The target is the MoaD/ThiS family protein from Anaerolineae bacterium.

Target sequence: MATVQLNGTLRGAAGLKVVQVDAASDATVADIIERLVVQLPVLTPEVLNDDGKLRSNIAIFRNGRNIRLLDNLQTPVTPDQTLDLFPKIGAYRVFGA

Starting binder sequence: PNHEEDISQDILEQAVELLDELFGDEELSDREKRRIMRRIVRLVKKLSPRNRRIFMSMFMEAAANHQ

Predicted complex (target, then binder):
Amino acid sequence: MATVQLNGTLRGAAGLKVVQVDAASDATVADIIERLVVQLPVLTPEVLNDDGKLRSNIAIFRNGRNIRLLDNLQTPVTPDQTLDLFPKIGAYRVFGA
Amino acid sequence: PNHEEDISQDILEQAVELLDELFGDEELSDREKRRIMRRIVRLVKKLSPRNRRIFMSMFMEAAANHQ
């Protein structure tokens, strides 16, 4: 099981702070996101664009490191690691706009 | 068993709000910046190692873009 922490508006939408996702031992971040939205469909419009790709305003950290510094969506996630999903809002969002 | 992580996650969100204040549109005096930074440091000390890494990543990106 992989641990996913939901932050900001994602936490409000799901009604949960932490979600356990059943994923293979060789799962990537992409695999976990796919299973997350299947498990919690209410997150789909918050996390994915209409074309099914990750929204650009979602930052993802593996064990506290932004996946942009790793292999992005192909970053592997082991069962003892945690993903954090952050919508880029406030000061962080302003920098992207 | 997750109470400490829940508290750390809540503290992380508070620290991110202070980042918004520090690197917002308004120019701040040196004294105002120092006051916000002291509050940030107090919150960071309470963060789990994982949440501290997340916050520091956000801080460094915000600082780089603010230049």

Nothing here was measured in a lab: every structure and every outcome is a computed prediction.

## Candidate 1: D20E

In the binder's first helix, Asp20 rests against target Gly90 and hydrogen-bonds to the backbone of Ala91. What does D20E do to the strength of the complex?

Nothing notable is predicted. The longer Glu20 holds no steady contact, and binder Glu61 stops packing against target Tyr92, so these contacts seem to matter little here. The starting design remains the template, the best design so far and the base for the next swap.

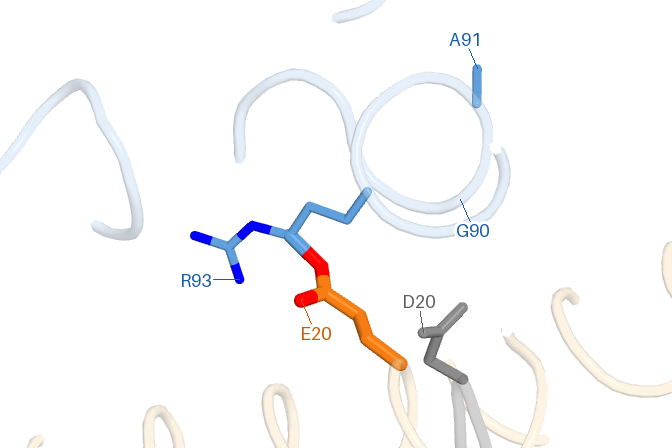
D20E beside target Gly90, Ala91 and Arg93, with the old side chain in gray, the new one in orange and target residues in blue. Each close-up shows one of several predicted models, with close polar atoms joined by dashes; only those that persist from model to model count as bonds in the text.

## Candidate 2: R50K

Binder Arg50, in the third helix, forms a salt bridge with target Asp84, hydrogen-bonds to Gln5 and touches Asn63 and Thr82. Say we engineer R50K: gain, loss or no real change in binding?

A predicted gain, and R50K enters the template. Lys50 keeps the salt bridge and the contact with Asn63 but lets go of Gln5 and Thr82. The positive charge may be what counts, though the contacts don't explain why lysine does better.

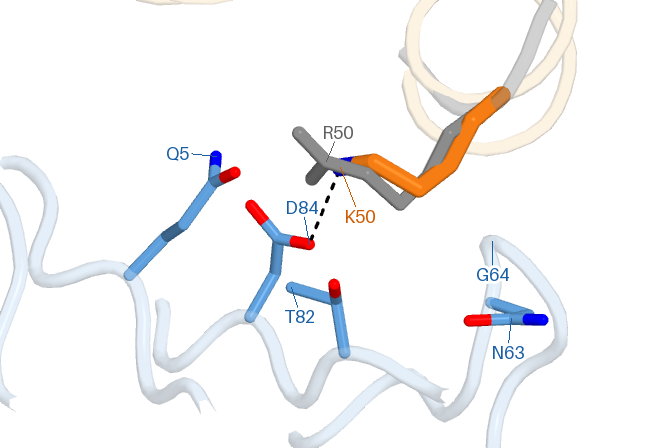
R50K with target Gln5, Asn63, Gly64, Thr82 and Asp84.

## Candidate 3: V16S+I54S+A62Q

Binder Val16 grazes target Phe86, Ala62 rests on target Ala91, and Ile54 nestles among the target's Phe61, Gly64, Asp84 and Phe86. True or false: V16S+I54S+A62Q would cost the binder some of its binding?

True, and the predicted loss is large, so the template stays. No reliable pose emerges. Replacing nonpolar side chains with polar ones probably undermines packing on the target's aromatic rings, but no single swap can be blamed.

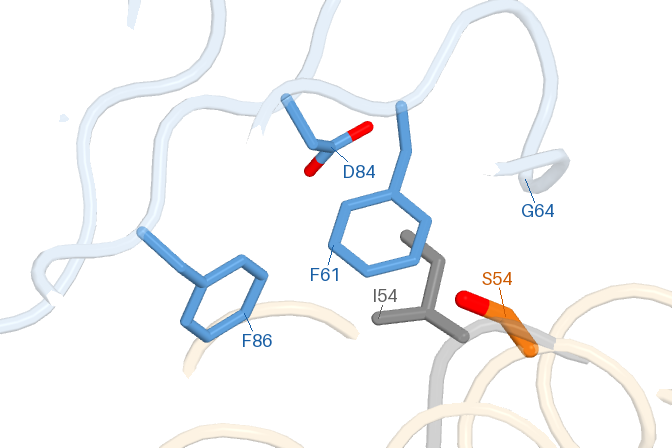
I54S, laid onto the earlier design's pose, with target Phe61, Gly64, Asp84 and Phe86.

## Candidate 4: Q9W+L12M+K50N

Binder Gln9 touches target Gln5 and hydrogen-bonds to Asn7 and the backbones of Leu6 and Lys17. Binder Leu12 lies on target Phe86, while binder Lys50 touches target Asn63 and pairs with Asp84. Would Q9W+L12M+K50N beat the template at binding?

Probably not; it is predicted to fall short and is dropped. Its placement is too uncertain to read contacts from. A bulky ring in a polar spot, altered packing on Phe86 or the missing positive charge could each contribute.

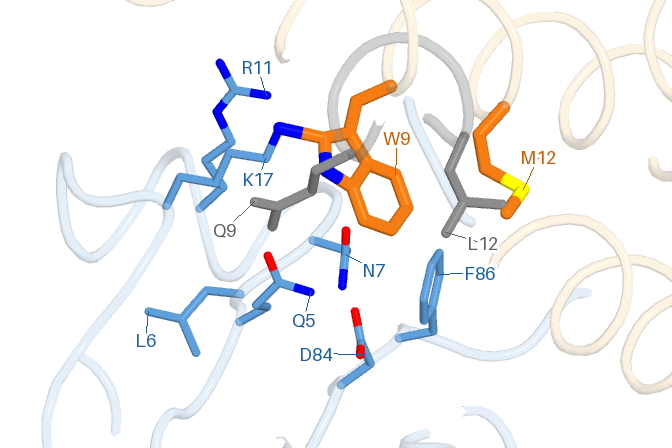
Q9W and L12M with target Gln5, Leu6, Asn7, Arg11, Lys17, Asp84 and Phe86.

## Candidate 5: D6E+Q9N+E13D

Along the first helix, binder Asp6 forms a salt bridge with target Lys17, and Gln9 has the contacts just described. Binder Glu13 touches target Asn7 and Arg11 and hydrogen-bonds to the Gly8 backbone. Is D6E+Q9N+E13D a better, worse or equivalent binder?

Worse, by prediction, so the template is unchanged. Glu6 loses the salt bridge, and Asn9 hydrogen-bonds only to target Gln5 while touching Lys17. Asp13 pairs with target Arg11 and Lys17 but misses Gly8, and binder Ser57 meets target Phe61. The losses may outweigh the gains, though the three swaps cannot be separated.

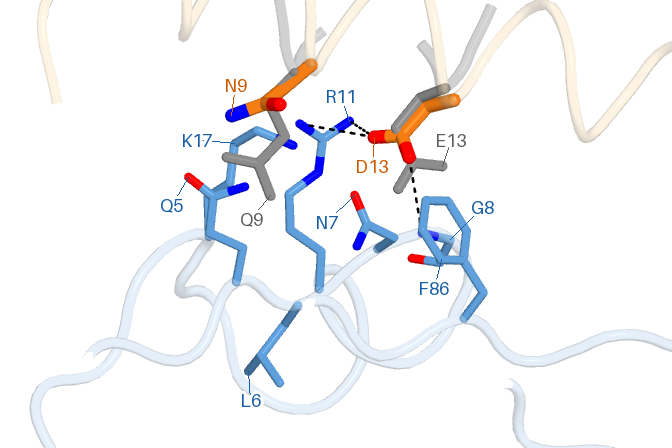
Q9N and E13D with target Gln5, Leu6, Asn7, Gly8, Arg11, Lys17 and Phe86.

## Candidate 6: G24V

Binder Gly24, late in the first helix, has no steady contact with the target. Is G24V affinity-enhancing, affinity-reducing or affinity-neutral?

Affinity-enhancing in the prediction, and it joins the template. Val24 only brushes target Gly90, but other contacts shift. Binder Leu19 meets target Ile89, binder Ser57 meets target Phe61, and binder Glu61 pairs with target Lys88, while binder Gln9 and Glu13 release target Asn7. Replacing a flexible glycine may settle the binder against the target's loop around Ile89.

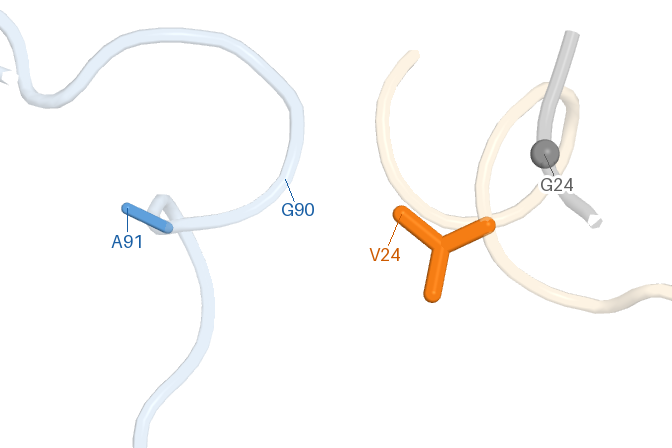
G24V near target Gly90 and Ala91.

## Candidate 7: H66F

His66 sits in the binder's tail, with no lasting hold on the target. What does H66F do to the strength of the complex?

It is predicted to strengthen it, and the swap is kept. Binder Phe66 packs against target Ile89. A nonpolar ring plausibly covers that greasy side chain better than the more polar histidine can.

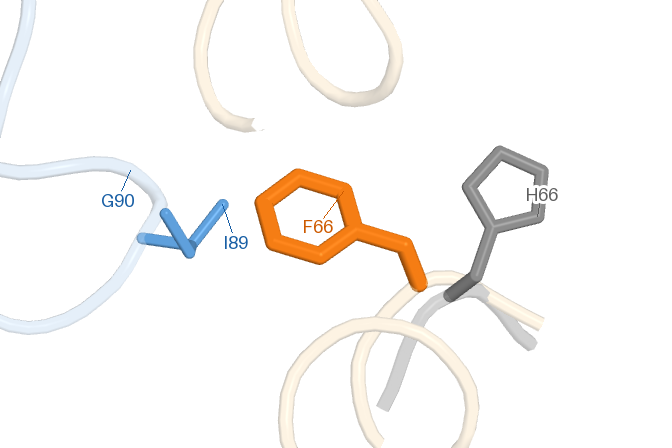
H66F beside target Ile89 and Gly90.

## Candidate 8: H3P+Q9N+E13D

Binder His3 makes no steady contact, while Gln9 touches target Gln5 and hydrogen-bonds to the Leu6 and Lys17 backbones. Binder Glu13 lies against target Arg11 and Tyr92 and hydrogen-bonds to Tyr92 and the Gly8 backbone. Say we build in H3P+Q9N+E13D: gain, loss or no real change?

A predicted gain in binding, and all three swaps carry forward. Pro3 stays clear of the target, and Asn9 hydrogen-bonds to target Gln5. Asp13 leaves Tyr92 but keeps the Gly8 bond and adds a salt bridge to Arg11, which may help. Q9N+E13D also appeared in candidate 5, which fared worse, so the accompanying swap or the changed template evidently matters.

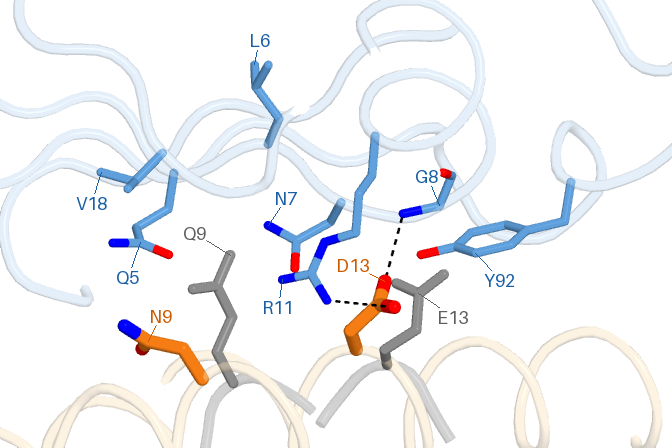
E13D and Q9N with target Gln5, Leu6, Asn7, Gly8, Arg11, Val18 and Tyr92.

## Candidate 9: D20E

Binder Asp20 now packs against target Ile89 and Tyr92 and hydrogen-bonds to the Gly90 backbone. True or false: D20E would cost this template some of its binding?

True; the predicted loss is large, and Asp20 stays. Glu20 keeps the Gly90 bond and Tyr92 contact but loses Ile89, and binder Lys50 slips off target Gly64. The same swap was neutral at first, so the loop may now fit too snugly for an extra methylene group.

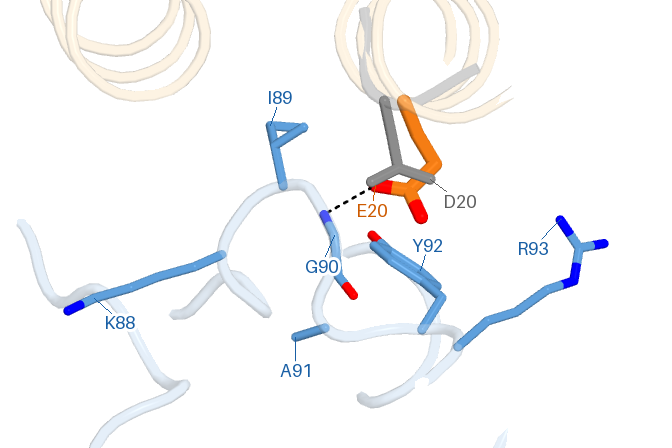
D20E along the target stretch from Lys88 to Arg93.

## Candidate 10: S57A

Binder Ser57, in the third helix, rests on target Phe61. Would the S57A variant beat the template at binding?

Probably not; they are predicted to be even, and Ser57 is retained. Ala57 touches the same ring, which suggests that a small side chain suffices and the hydroxyl adds little.

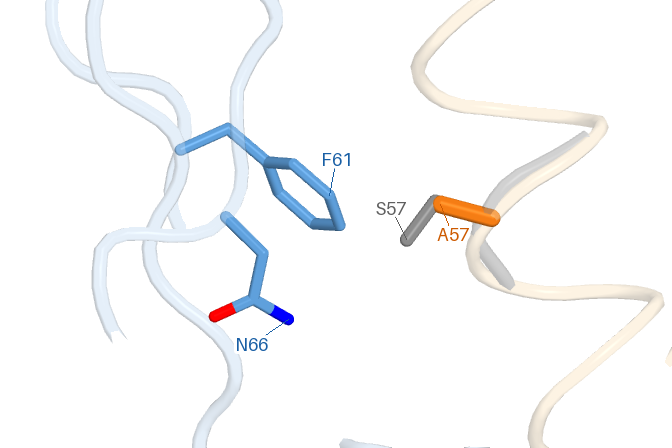
S57A with target Phe61 and Asn66.

## Candidate 11: N2S

Asn2, just ahead of the binder's first helix, has no steady target contact. Does N2S make a better, worse or equivalent binder?

A better one, by prediction, and it becomes the template. Ser2 makes no steady contact either, so the interface offers no explanation. Serine often caps the start of a helix, but so does asparagine.

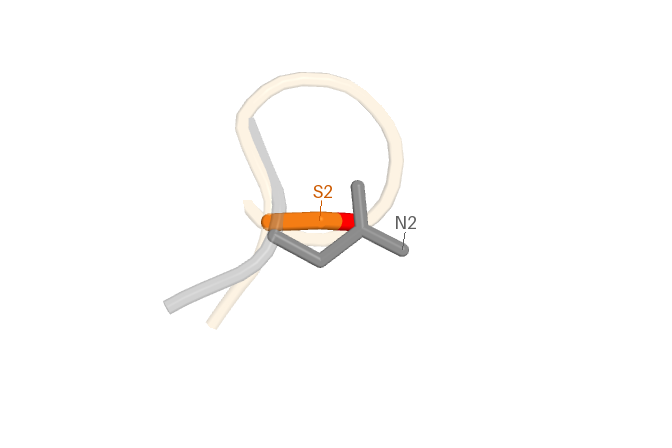
N2S, with no target residue close enough to be drawn.

## Candidate 12: D10Q

Binder Asp10 forms salt bridges with target Arg11 and Lys17 and also packs against the lysine. Would you class D10Q as affinity-enhancing, affinity-reducing or affinity-neutral?

Strongly affinity-reducing in the prediction, so it is discarded. Gln10 holds no steady contact, binder Asp6 loses target Lys17, and binder Asp13 trades its bond with target Gly8 for a salt bridge to Lys17. New contacts from binder Ser57 to target Asn66 and binder Glu61 to target Lys88 don't compensate. A neutral amide probably cannot replace an acid between these positive charges.

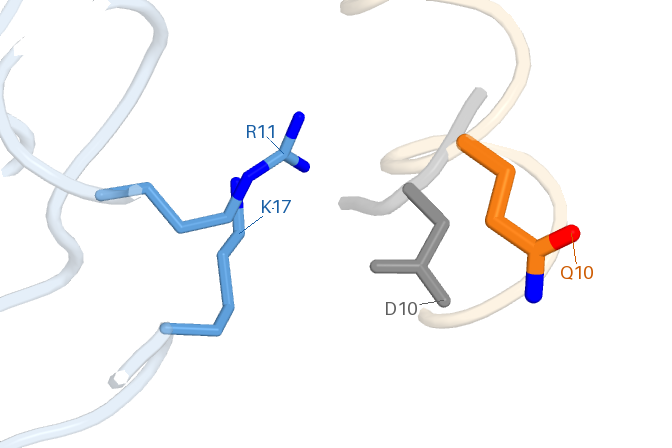
D10Q with target Arg11 and Lys17.

## Candidate 13: I54H

Binder Ile54 sits against the target's Phe61, Gly64, Asp84 and Phe86. What does I54H do to the strength of the complex?

It is predicted to weaken it greatly, leaving no trustworthy pose, and Ile54 stays. A flat, polar ring likely suits this largely nonpolar spot poorly. That reading also fits candidate 3, which put serine here among other swaps.

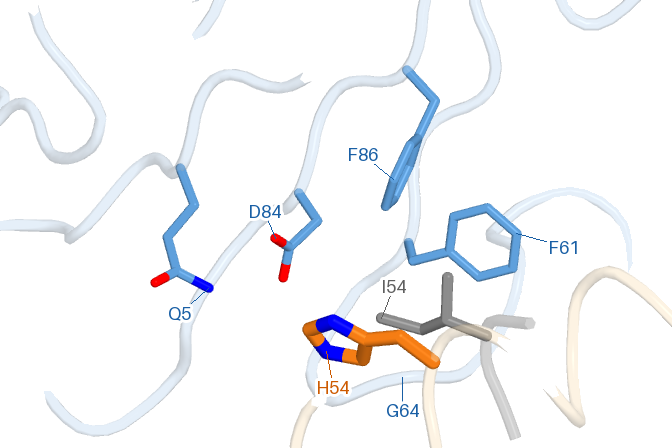
I54H with target Gln5, Phe61, Gly64, Asp84 and Phe86.

## Candidate 14: D20E

In the current template, binder Asp20 hydrogen-bonds to the target's Gly90 backbone and touches Tyr92. Say we introduce D20E here: gain, loss or no real change in binding?

A predicted loss, so the template stands. Glu20 keeps both contacts and also packs on Gly90, so the contacts alone don't explain the drop. As in candidate 9, the shorter acid may fit better once binder position 20 lies against target Tyr92.

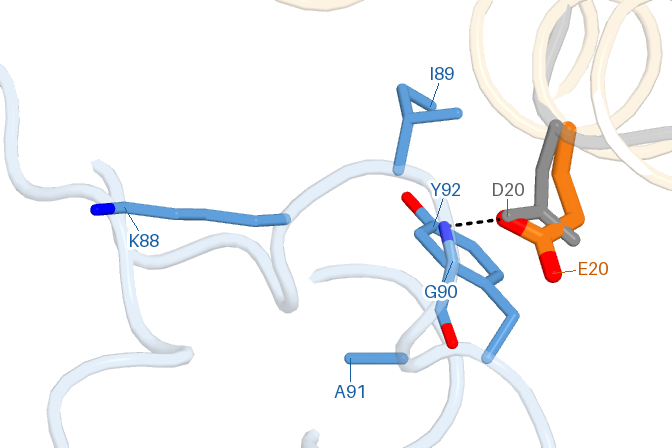
D20E along the target stretch from Lys88 to Tyr92.

## Candidate 15: E17N+V24S+F66Y

Binder Glu17 leans on target Tyr92, binder Val24 brushes target Gly90, and binder Phe66 covers target Ile89. True or false: E17N+V24S+F66Y would cost some binding?

True, with a large predicted loss, and none of the swaps is kept. Asn17 only skims target Gly8, while Ser24 and Tyr66 have no steady contacts. Binder Val16 and Asp20 also leave target Tyr92, and binder Asp10 stops packing on target Lys17. Together the swaps seem to loosen the hold on the target's loop, though their separate shares are unknown.

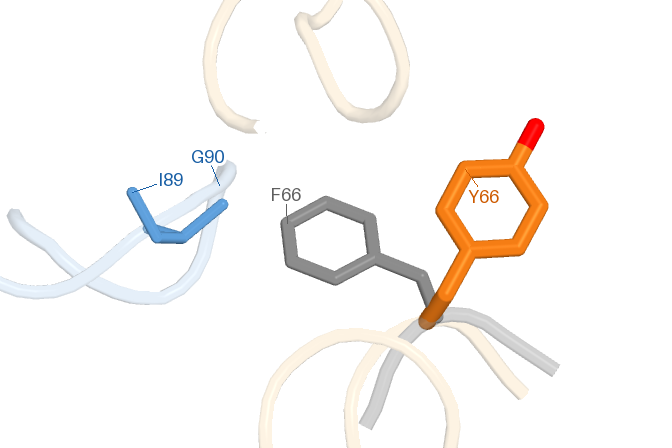
F66Y near target Ile89 and Gly90.

## Candidate 16: M58L

From the third helix, binder Met58 spans target Phe61, Phe86 and Ile89. Would the M58L variant outdo the template at binding?

Probably not; it is predicted to fall short, and Met58 remains. Leu58 touches both rings but misses Ile89, and the contacts of binder Asp10, Ser57 and Glu61 shift. Methionine's longer, flexible chain probably reaches where branched leucine cannot.

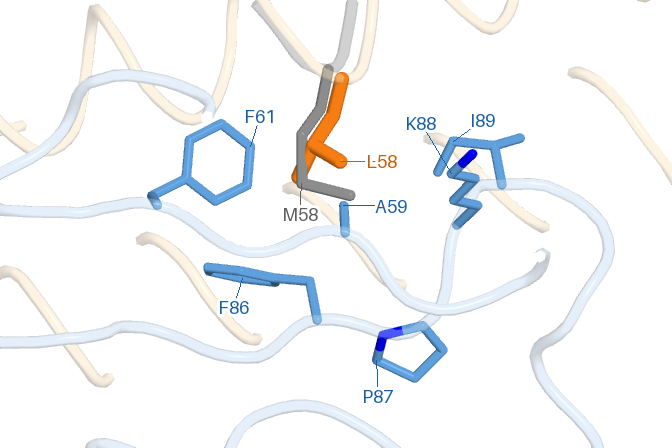
M58L with target Ala59, Phe61, Phe86, Pro87, Lys88 and Ile89.

## Candidate 17: K50D

Binder Lys50 packs against target Asn63 and Gly64 and forms a salt bridge with Asp84. Is K50D a better, worse or equivalent binder?

Far worse, by prediction, so Lys50 stays. Asp50 merely grazes Asn63 and Gly64, and the salt bridge is gone. Farther away, binder Asp6 and Asp10 lose target Lys17, which pairs with binder Asp13 instead. Repulsion from target Asp84 is a likely cause, consistent with both arginine and lysine serving here.

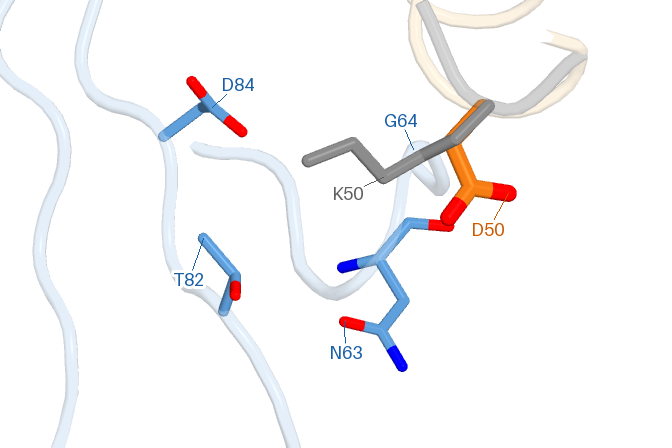
K50D with target Asn63, Gly64, Thr82 and Asp84.

## Candidate 18: D13W

Binder Asp13 hydrogen-bonds to the target's Gly8 backbone and both packs and forms a salt bridge with Arg11. Is D13W affinity-enhancing, affinity-reducing or affinity-neutral?

Affinity-reducing in the prediction, and the template is unchanged. Trp13 keeps the Gly8 bond and lies against target Asn7 and Arg11, while binder Asn9 gains a backbone hydrogen bond with Arg11. The added packing apparently does not repay the lost charge pairing.

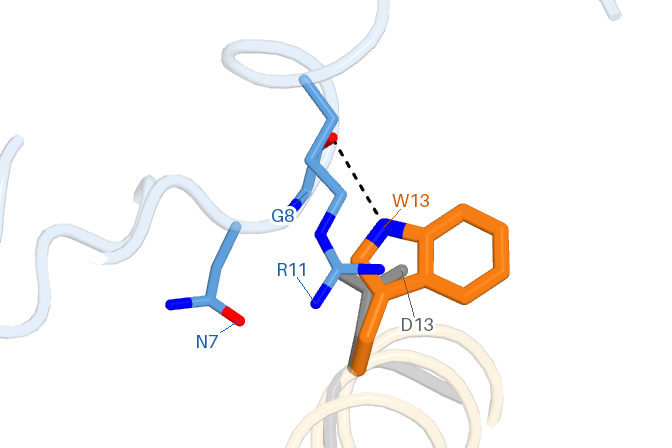
D13W with target Asn7, Gly8 and Arg11.

## What this target wants

The best design is candidate 11, which carries N2S+H3P+Q9N+E13D+G24V+R50K+H66F. It is predicted to bind far better than the starting design, with a confidently modelled interface.

Final binder sequence: PSPEEDISNDILDQAVELLDELFVDEELSDREKRRIMRRIVRLVKKLSPKNRRIFMSMFMEAAANFQ

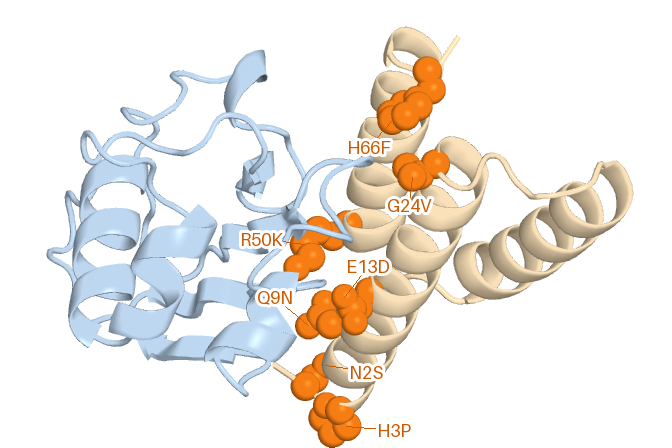
The whole final complex, with the target in pale blue, the binder in pale orange and side chains that differ from the start as orange spheres.

The predictions favor a nonpolar center, with binder Leu12, Val16, Ile54 and Met58 covering the target's Phe61 and Phe86 between them. Isoleucine is preferred at 54 and the reach of methionine at 58, while serine or alanine serves at 57. Binder Leu19, Met58, Ala62 and Phe66 gather around target Ile89, and valine is favored over glycine at binder position 24.

Around that center, the predictions favor matched charges. Binder Asp6, Asp10 and Asp13 face target Arg11 and Lys17, binder Lys50 meets target Asp84, and binder Glu61 pairs with target Arg68 and Lys88. In the improved designs, the short Asp20 of the binder is preferred against the target's Gly90 backbone and Tyr92.

The predictions argue against removing the acid at binder position 10 or 13, reversing the charge at 50, placing a polar side chain at 54, shortening 58 or lengthening 20. That last swap is neutral in the starting design and unfavorable later, so a tolerated swap is worth checking again whenever the template changes.